Researcher: The target is an SRPBCC domain-containing protein from Bacteroidota.

Target sequence: MNKPMETATDYQKWVTINTGKQEVFDALTRGIDHWWGKVDQPAVEPGDIFKISFGEGSYWKFNIVDLVVPQTVTWECVESHQDHHIAGIDKEWLGSKLYWEIYENENGTEVRLLHQGLVPSGVCYGVCANAWDFYIADSLKNYLEKGEGKPGEM

Starting minibinder: GPSAAEKEEERRLRAEFLSLFERSMEALERLDAAGGDSPALAAEFDRLIDQAFAVFRELMRNPASSKKDKRRLFKMLIDAEYDQQEILQ

In silico complex, binder last:
């Protein structure tokens, strides 16, 4: 079992979901648009790239750099454009790696995110951490338990 | 559609959200007036905005909340946090 590598203050989030590991894994690859944002195409193998968009012209592109079915998925941000008035936001996630780990336990399936590079000194940290809290603990969880994800505006 | 109870709860949560948000903006205005140099005001803003986020998450779970309202409230929170960041820089 690989745990997310914790560097000083990188954002981490855990949630337990009443579903199976494969269902979580599928949500983190082919099902991203059900809980997070509008996705141009599924990314299911290493080397695949998906573009995720949130109205108003903001988007990221992520490469699937590694995965082990149904236990881990690693996304790397390879393109970032954030249409926001604060300078420094636009490219902040570029180069960051997002490590997802999936574990079964007695209460369901625990999914963990380590967002390497999302740190308190970053321009977006408060916003991004609160948004991740919502998308993981509410949107992803509701999608997997009830089919009622709350992805951002398309 | 949503029940009468869900509609009443939505109104209560929305009022609570707006109250917390208004108070956070007052804290932010005072922080700005202090040139961003008040750990106490920054912490007060953080506490209030986190509480507003928590209420927003309750609203997201309520079927009486419209998609348009959910989008608007989320944007308010996002903009407020970026405004604090600008002040602290």
């Amino acid at each position: 079992m690989n745990k997310p590598m914790e560097t000083a203050t990188d954002y981490q989030k855990w949630v337990t979901i009443n579903t199976g590991k494969q269902e979580v894994f599928d949500a983190l690859t082919r099902g991203i648009d059900h809980w997070w944002g509008k996705v141009d195409q599924p990314a299911v193998e290493p080397g695949d790239i998906f573009k995720i968009s949130f109205g108003e012209g903001s988007y990221w592109k992520f490469n699937i750099v590694d995965l082990v079915v149904p236990q881990t998925v690693t996304w790397e941000c390879v393109e970032s454009h954030q249409d926001h008035h604060i300078a420094g936001i636009d490219k902040e996630w570029l180069g960051s790696k997002l490590y997802w780990e999936i574990y079964e336990n007695e209460n369901g399936t625990e999914v963990r995110l380590l967002h390497q590079g999302l740190v308190p000194s970053g321009v977006c940290y408060g916003v991004c951490a609160n948004a991740w809290d919502f998308y993981i603990a509410d949107s992803l969880k509701n999608y997997l338990e009830k089919g009622e994800g709350k992805p951002g505006e398309m | 559609g949503p029940s009468a109870a869900e509609k009443e709860e939505e109104r209560r949560l929305r009022a609570e959200f707006l109250s917390l948000f208004e108070r956070s903006m007052e804290a932010l205005e005072r922080l700005d007036a202090a040139g961003g140099d008040s750990p106490a005001l920054a912490a007060e803003f953080d506490r209030l905005i986190d509480q507003a986020f928590a209420v927003f998450r309750e609203l997201m779970r309520n079927p009486a909340s419209s998609k348009k309202d959910k989008r608007r409230l989320f944007k308010m929170l996002i903009d407020a946090e970026y405004d604090q960041q600008e002040i602290l820089q």

Modeller: All structures and binding effects here are computed predictions, not experimental measurements.

Researcher: Would F53W, in the binder's second helix, be preferred over the starting design?

Modeller: Yes, it is predicted to bind far better. Both rings rest against target N130, and the larger indole may cover it more fully. Elsewhere, binder D46 gains a salt bridge to target K3, and binder Y82 a hydrogen bond to target H84. This design becomes the template, the one on which replacements are made.

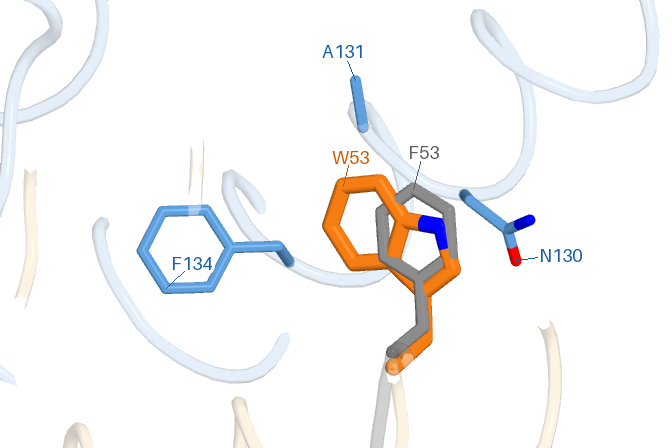
F53W, with the old side chain gray, the new one orange, and target N130, A131 and F134 blue. In every panel, a dashed line is a polar contact in that particular model; some don't hold up in repeat predictions, and the text doesn't count them.

Researcher: If K70L, in helix 3, were built, would it beat the template?

Modeller: Probably not; it is expected to fall far short. Leucine turns a close approach of like charges into a packing contact with target K150, which sounds helpful. However, the D46 bridge to target K3 disappears, as does binder Q85's contact with target I86. The local chemistry doesn't explain the drop. K70 stays.

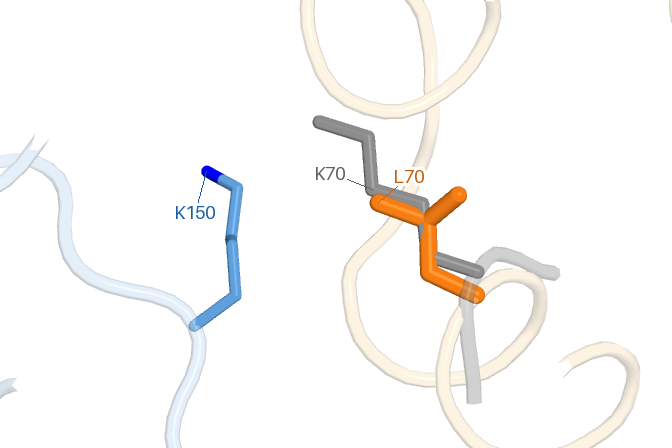
K70L beside target K150.

Researcher: Is binding preserved with Y82V/Q89M?

Modeller: No, predicted binding is greatly reduced, so the template stands. In helix 3, Y82 contacts target H84, I86, I89 and V127, while valine reaches only I86 and cannot hydrogen-bond to H84. At the binder's tail, M89 settles against target I86 and A87, but binder R71 and Q85 lose contacts. Uncovering the largely nonpolar patch under Y82 is a plausible cause, though the replacements aren't separated.

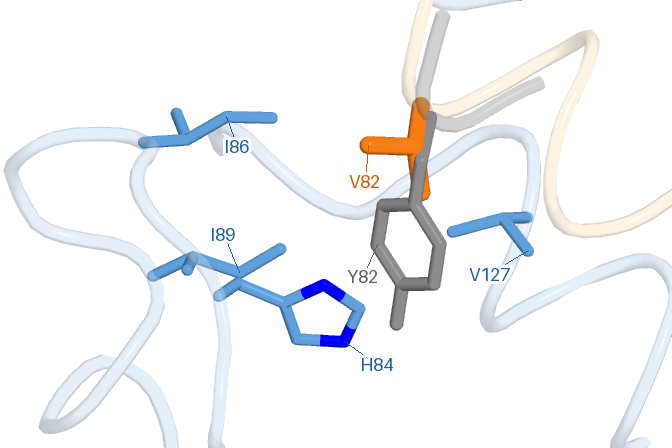
Y82V among target H84, I86, I89 and V127.

Researcher: Would E81D, in helix 3, be preferred?

Modeller: No, the template is predicted to bind far better and is kept. Aspartate still touches target V127 and hydrogen-bonds to N130, but loses glutamate's bond to the V127 backbone. The binder's links from D46 to target K3 and from the Y82 hydroxyl to target H84 also go. Being one carbon shorter may leave the charge poorly placed.

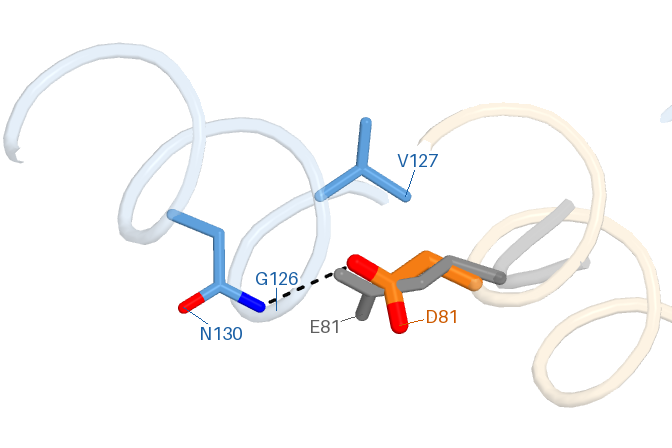
E81D near target G126, V127 and N130.

Researcher: Would a D46W/Q89V design outdo the template?

Modeller: Probably not; its computed binding is far weaker, and neither replacement is kept. In helix 2, W46 gives up the salt bridge with target K3 and lies against target G126. At the tail, glutamine skims target I86 and A87, and valine only I86. The lost bridge may matter, but either replacement could be responsible.

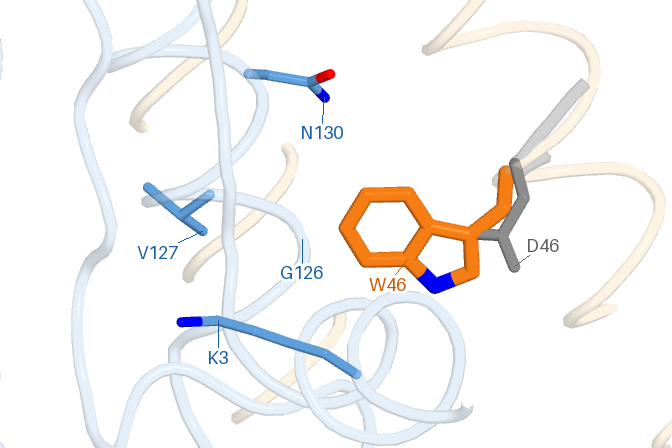
D46W with target K3, G126, V127 and N130.

Researcher: Does binding hold up with E81Q?

Modeller: It holds and improves in the prediction. Glutamine keeps the contact with target V127 and the hydrogen bond to N130, while its backbone partner shifts from V127 to G126. A neutral amide of the same length may suit this spot better than a charge. The gain comes despite losing the D46 bridge, so that bridge looks dispensable. E81Q joins the template.

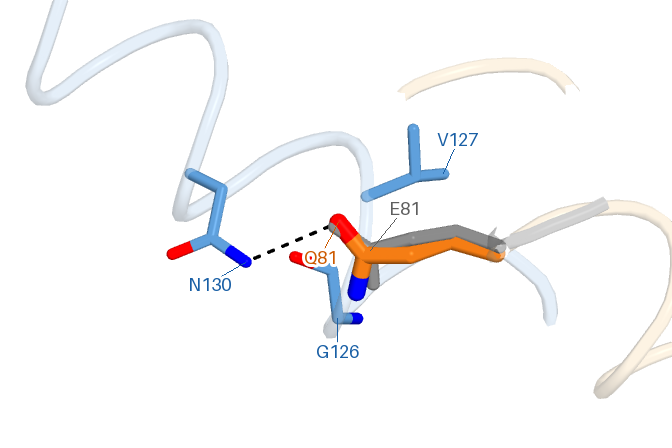
E81Q beside target G126, V127 and N130.

Researcher: Would L18D/M60A be favored over that template?

Modeller: Yes, it is modelled to bind better, and both replacements carry forward. Position 18, in helix 1, has no lasting target contact with either residue. In helix 2, M60 leans on target F134, whereas alanine sits against target K150. A smaller side chain may let the helix settle closer, but neither replacement can be credited alone.

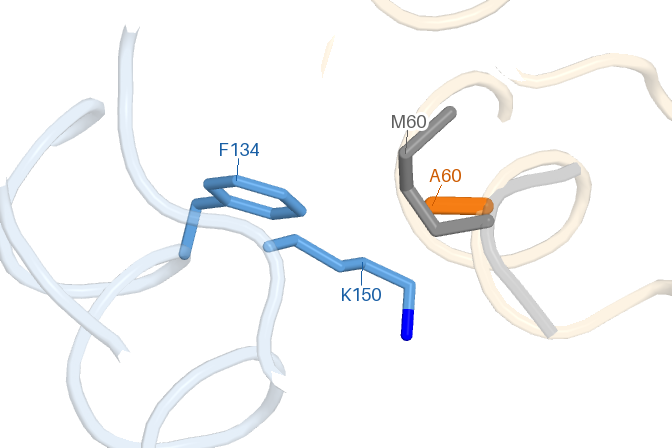
M60A with target F134 and K150.

Researcher: Assuming D50N/K70W were built, would it beat the template?

Modeller: Most likely, yes; predicted binding improves, and this becomes the template. In helix 2, N50 keeps aspartate's hydrogen bond to target N130. Where K70 only grazes target K150, tryptophan lies against both K150 and F134. New hydrogen bonds join the binder's A60 backbone to target K150, and binder R71 to the backbone of target P151 and G152. The broad ring may span a gap that leucine cannot, although the template differs and D50N may contribute.

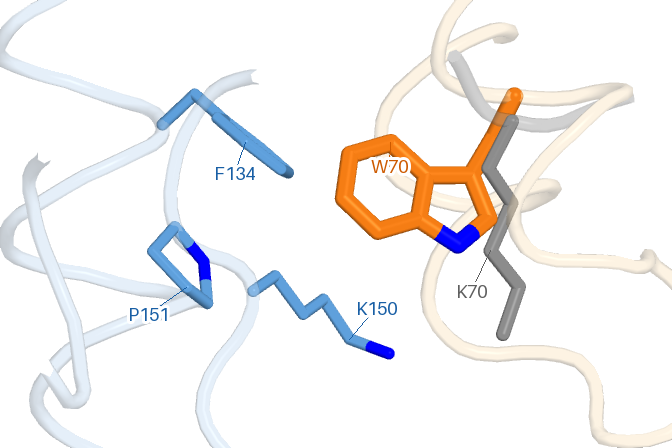
K70W near target F134, K150 and P151.

Researcher: Is binding preserved with Y82L?

Modeller: Yes, it is predicted to be essentially preserved. Leucine retains target H84 and I86 but lets go of I89 and V127, while binder Q89 picks up I86. Since the valine design loses H84 too, reaching both H84 and I86 may be what counts. With no gain, Y82 stays.

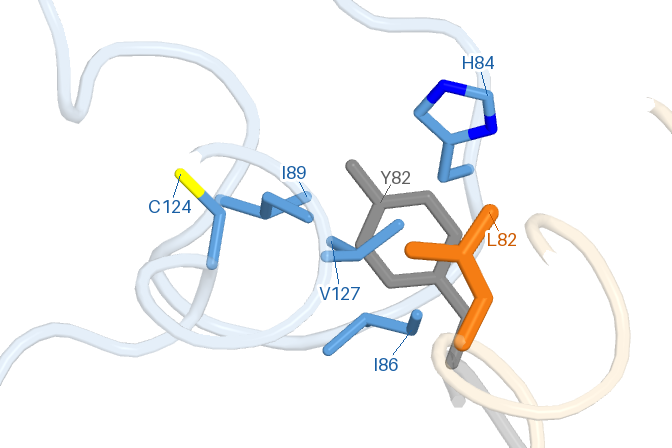
Y82L among target H84, I86, I89, C124 and V127.

Researcher: Would F56I, in helix 2, be preferred?

Modeller: No, the template is expected to bind better and remains. Phenylalanine rests against target F134, which isoleucine hardly reaches. The shorter, branched side chain probably cannot replace that contact between rings, even though binder Y82 gains a contact with target C124.

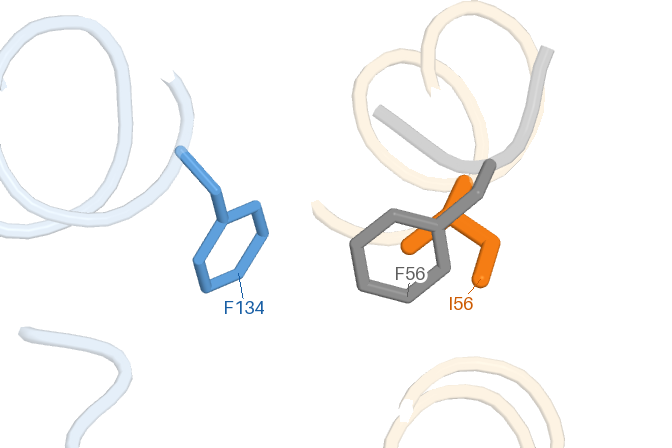
F56I beside target F134.

Researcher: Would E86M, in helix 3, beat the template?

Modeller: Probably not; they are predicted to be even. Glutamate only brushes target H85, while methionine lies against target I86. That added nonpolar contact brings no clear benefit, so E86 stays.

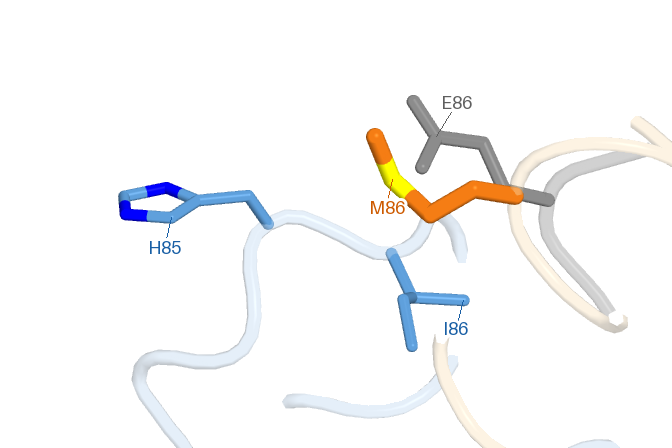
E86M with target H85 and I86.

Researcher: Does F56Y/F74M preserve binding?

Modeller: Yes, computed binding is about the same, and the template is unchanged. Y56 keeps a ring against target F134. In helix 3, F74 contacts target A131, F134 and Y135, and methionine retains the latter two. Binder W53 picks up A131, W70 loses F134, and R71 and Y82 add contacts. These shifts may balance out.

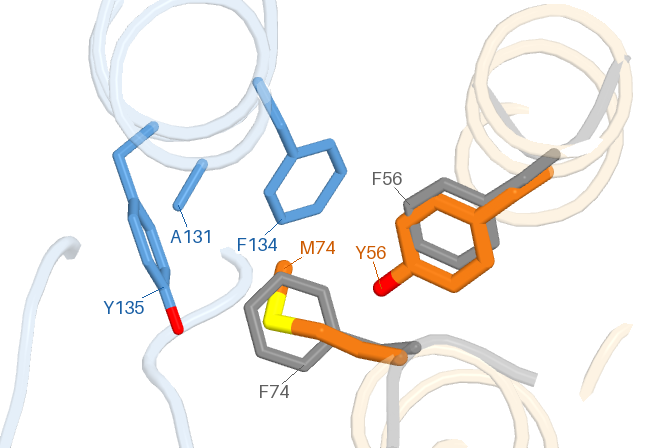
F56Y/F74M near target A131, F134 and Y135.

Researcher: Would R71K, in helix 3, be preferred?

Modeller: No; neither is predicted to bind better, so R71 stays. Arginine hydrogen-bonds to the backbone of target P151 and G152 and rests on E153, whereas lysine only skims that loop. Binder Y82 regains its bond to target H84, and binder A60 loses target F134. Arginine's bonds may be worth less than they appear.

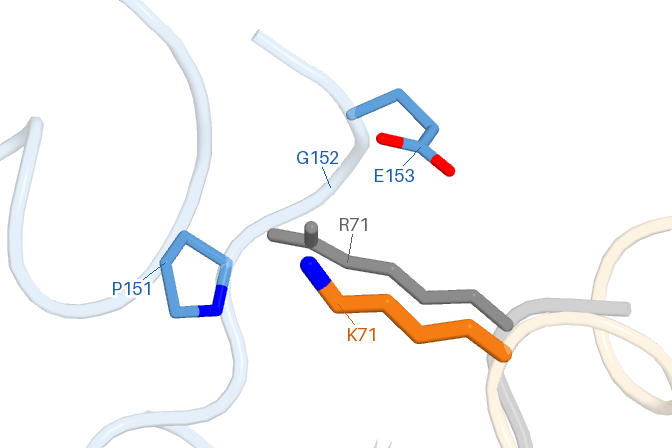
R71K beside target P151, G152 and E153.

Researcher: If R61E/Q81G were built, would it outperform the template?

Modeller: Probably not; the predictions put them level, and the template stands. In helix 2, R61's salt bridge with target D138 becomes a meeting of like charges, though E61 hydrogen-bonds to target N142. G81 loses the bond to target N130 and most contact with V127. Binder W53 and Y82 gain target A131 and C124 respectively, but the contacts don't fully explain such tolerance.

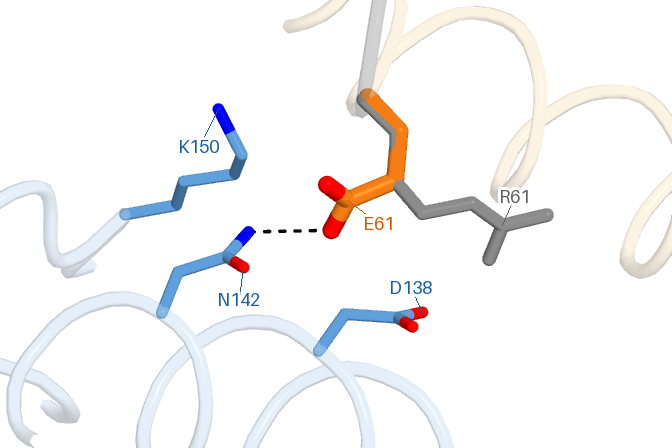
R61E with target D138, N142 and K150.

Researcher: Is binding retained with R71E?

Modeller: Yes, it is essentially retained in the model. Glutamate gives up the backbone hydrogen bonds and touches target E153 despite their like charges. As with lysine, this suggests that the position contributes little, perhaps because water screens charges here. The template keeps R71.

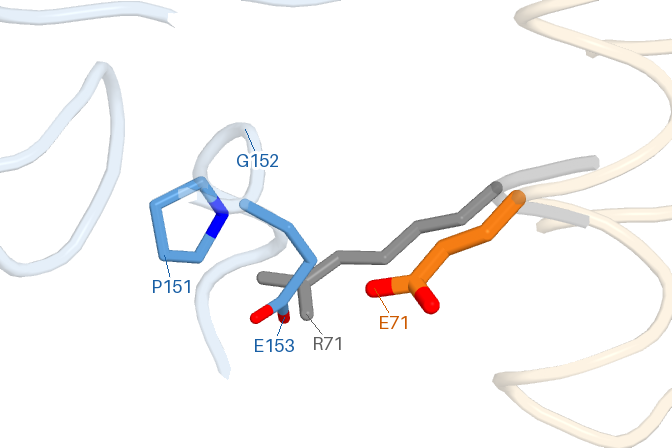
R71E near target P151, G152 and E153.

Researcher: Would R57T/Q81H be preferred over the template?

Modeller: No, the template is predicted to bind better. In helix 2, R57 lies along target F134 and forms a salt bridge with D138, while threonine scarcely reaches either. H81 contacts target G126 and V127 but loses the bond to N130. Binder E86 gains a hydrogen bond to target H85, and binder R71 loses one to target G152. Because the G81 design tolerates losing N130, R57T seems the likelier cause, though it isn't isolated.

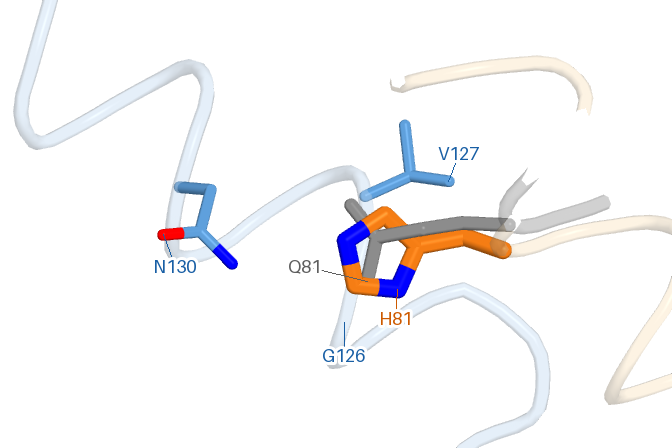
Q81H beside target G126, V127 and N130.

Researcher: Which design is best overall?

Modeller: L18D/D50N/F53W/M60A/K70W/E81Q, which is predicted to bind far better than the start and has a confidently modelled interface.

Its sequence: GPSAAEKEEERRLRAEFDSLFERSMEALERLDAAGGDSPALAAEFDRLINQAWAVFRELARNPASSKKDWRRLFKMLIDAQYDQQEILQ

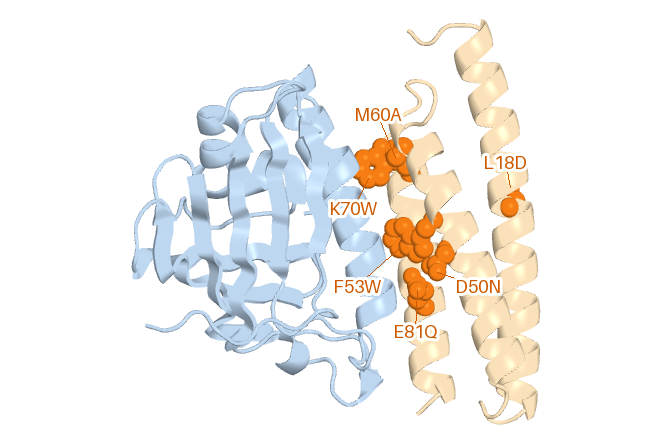
The whole final complex, with the target pale blue, the binder pale orange, and side chains that differ from the start as orange spheres.

Researcher: What does this target want from a binder?

Modeller: The predictions favor large side chains from binder helices 2 and 3 covering the target's helical surface from V127 to D138. Tryptophan at 53, against target N130, has the clearest support. Around target F134, they favor an aromatic ring at 56 and accept phenylalanine or methionine at 74. W70 and a small A60 sit by target F134 and K150, and R57 reaches target D138, though the evidence for all three comes from paired replacements.

Binder N50 and Q81 offer neutral amides to target N130, with glutamine preferred over either acid at 81. Binder I78 covers target V127, and position 82 suits tyrosine or leucine, both able to reach target H84 and I86. Positions 71 and 86 appear tolerant.

The predictions argue against aspartate at 81, leucine at 70 and isoleucine at 56, and against the pairs Y82V/Q89M, D46W/Q89V and R57T/Q81H. Overall, they favor a close fit around target N130 and F134 more consistently than any particular charge pairing.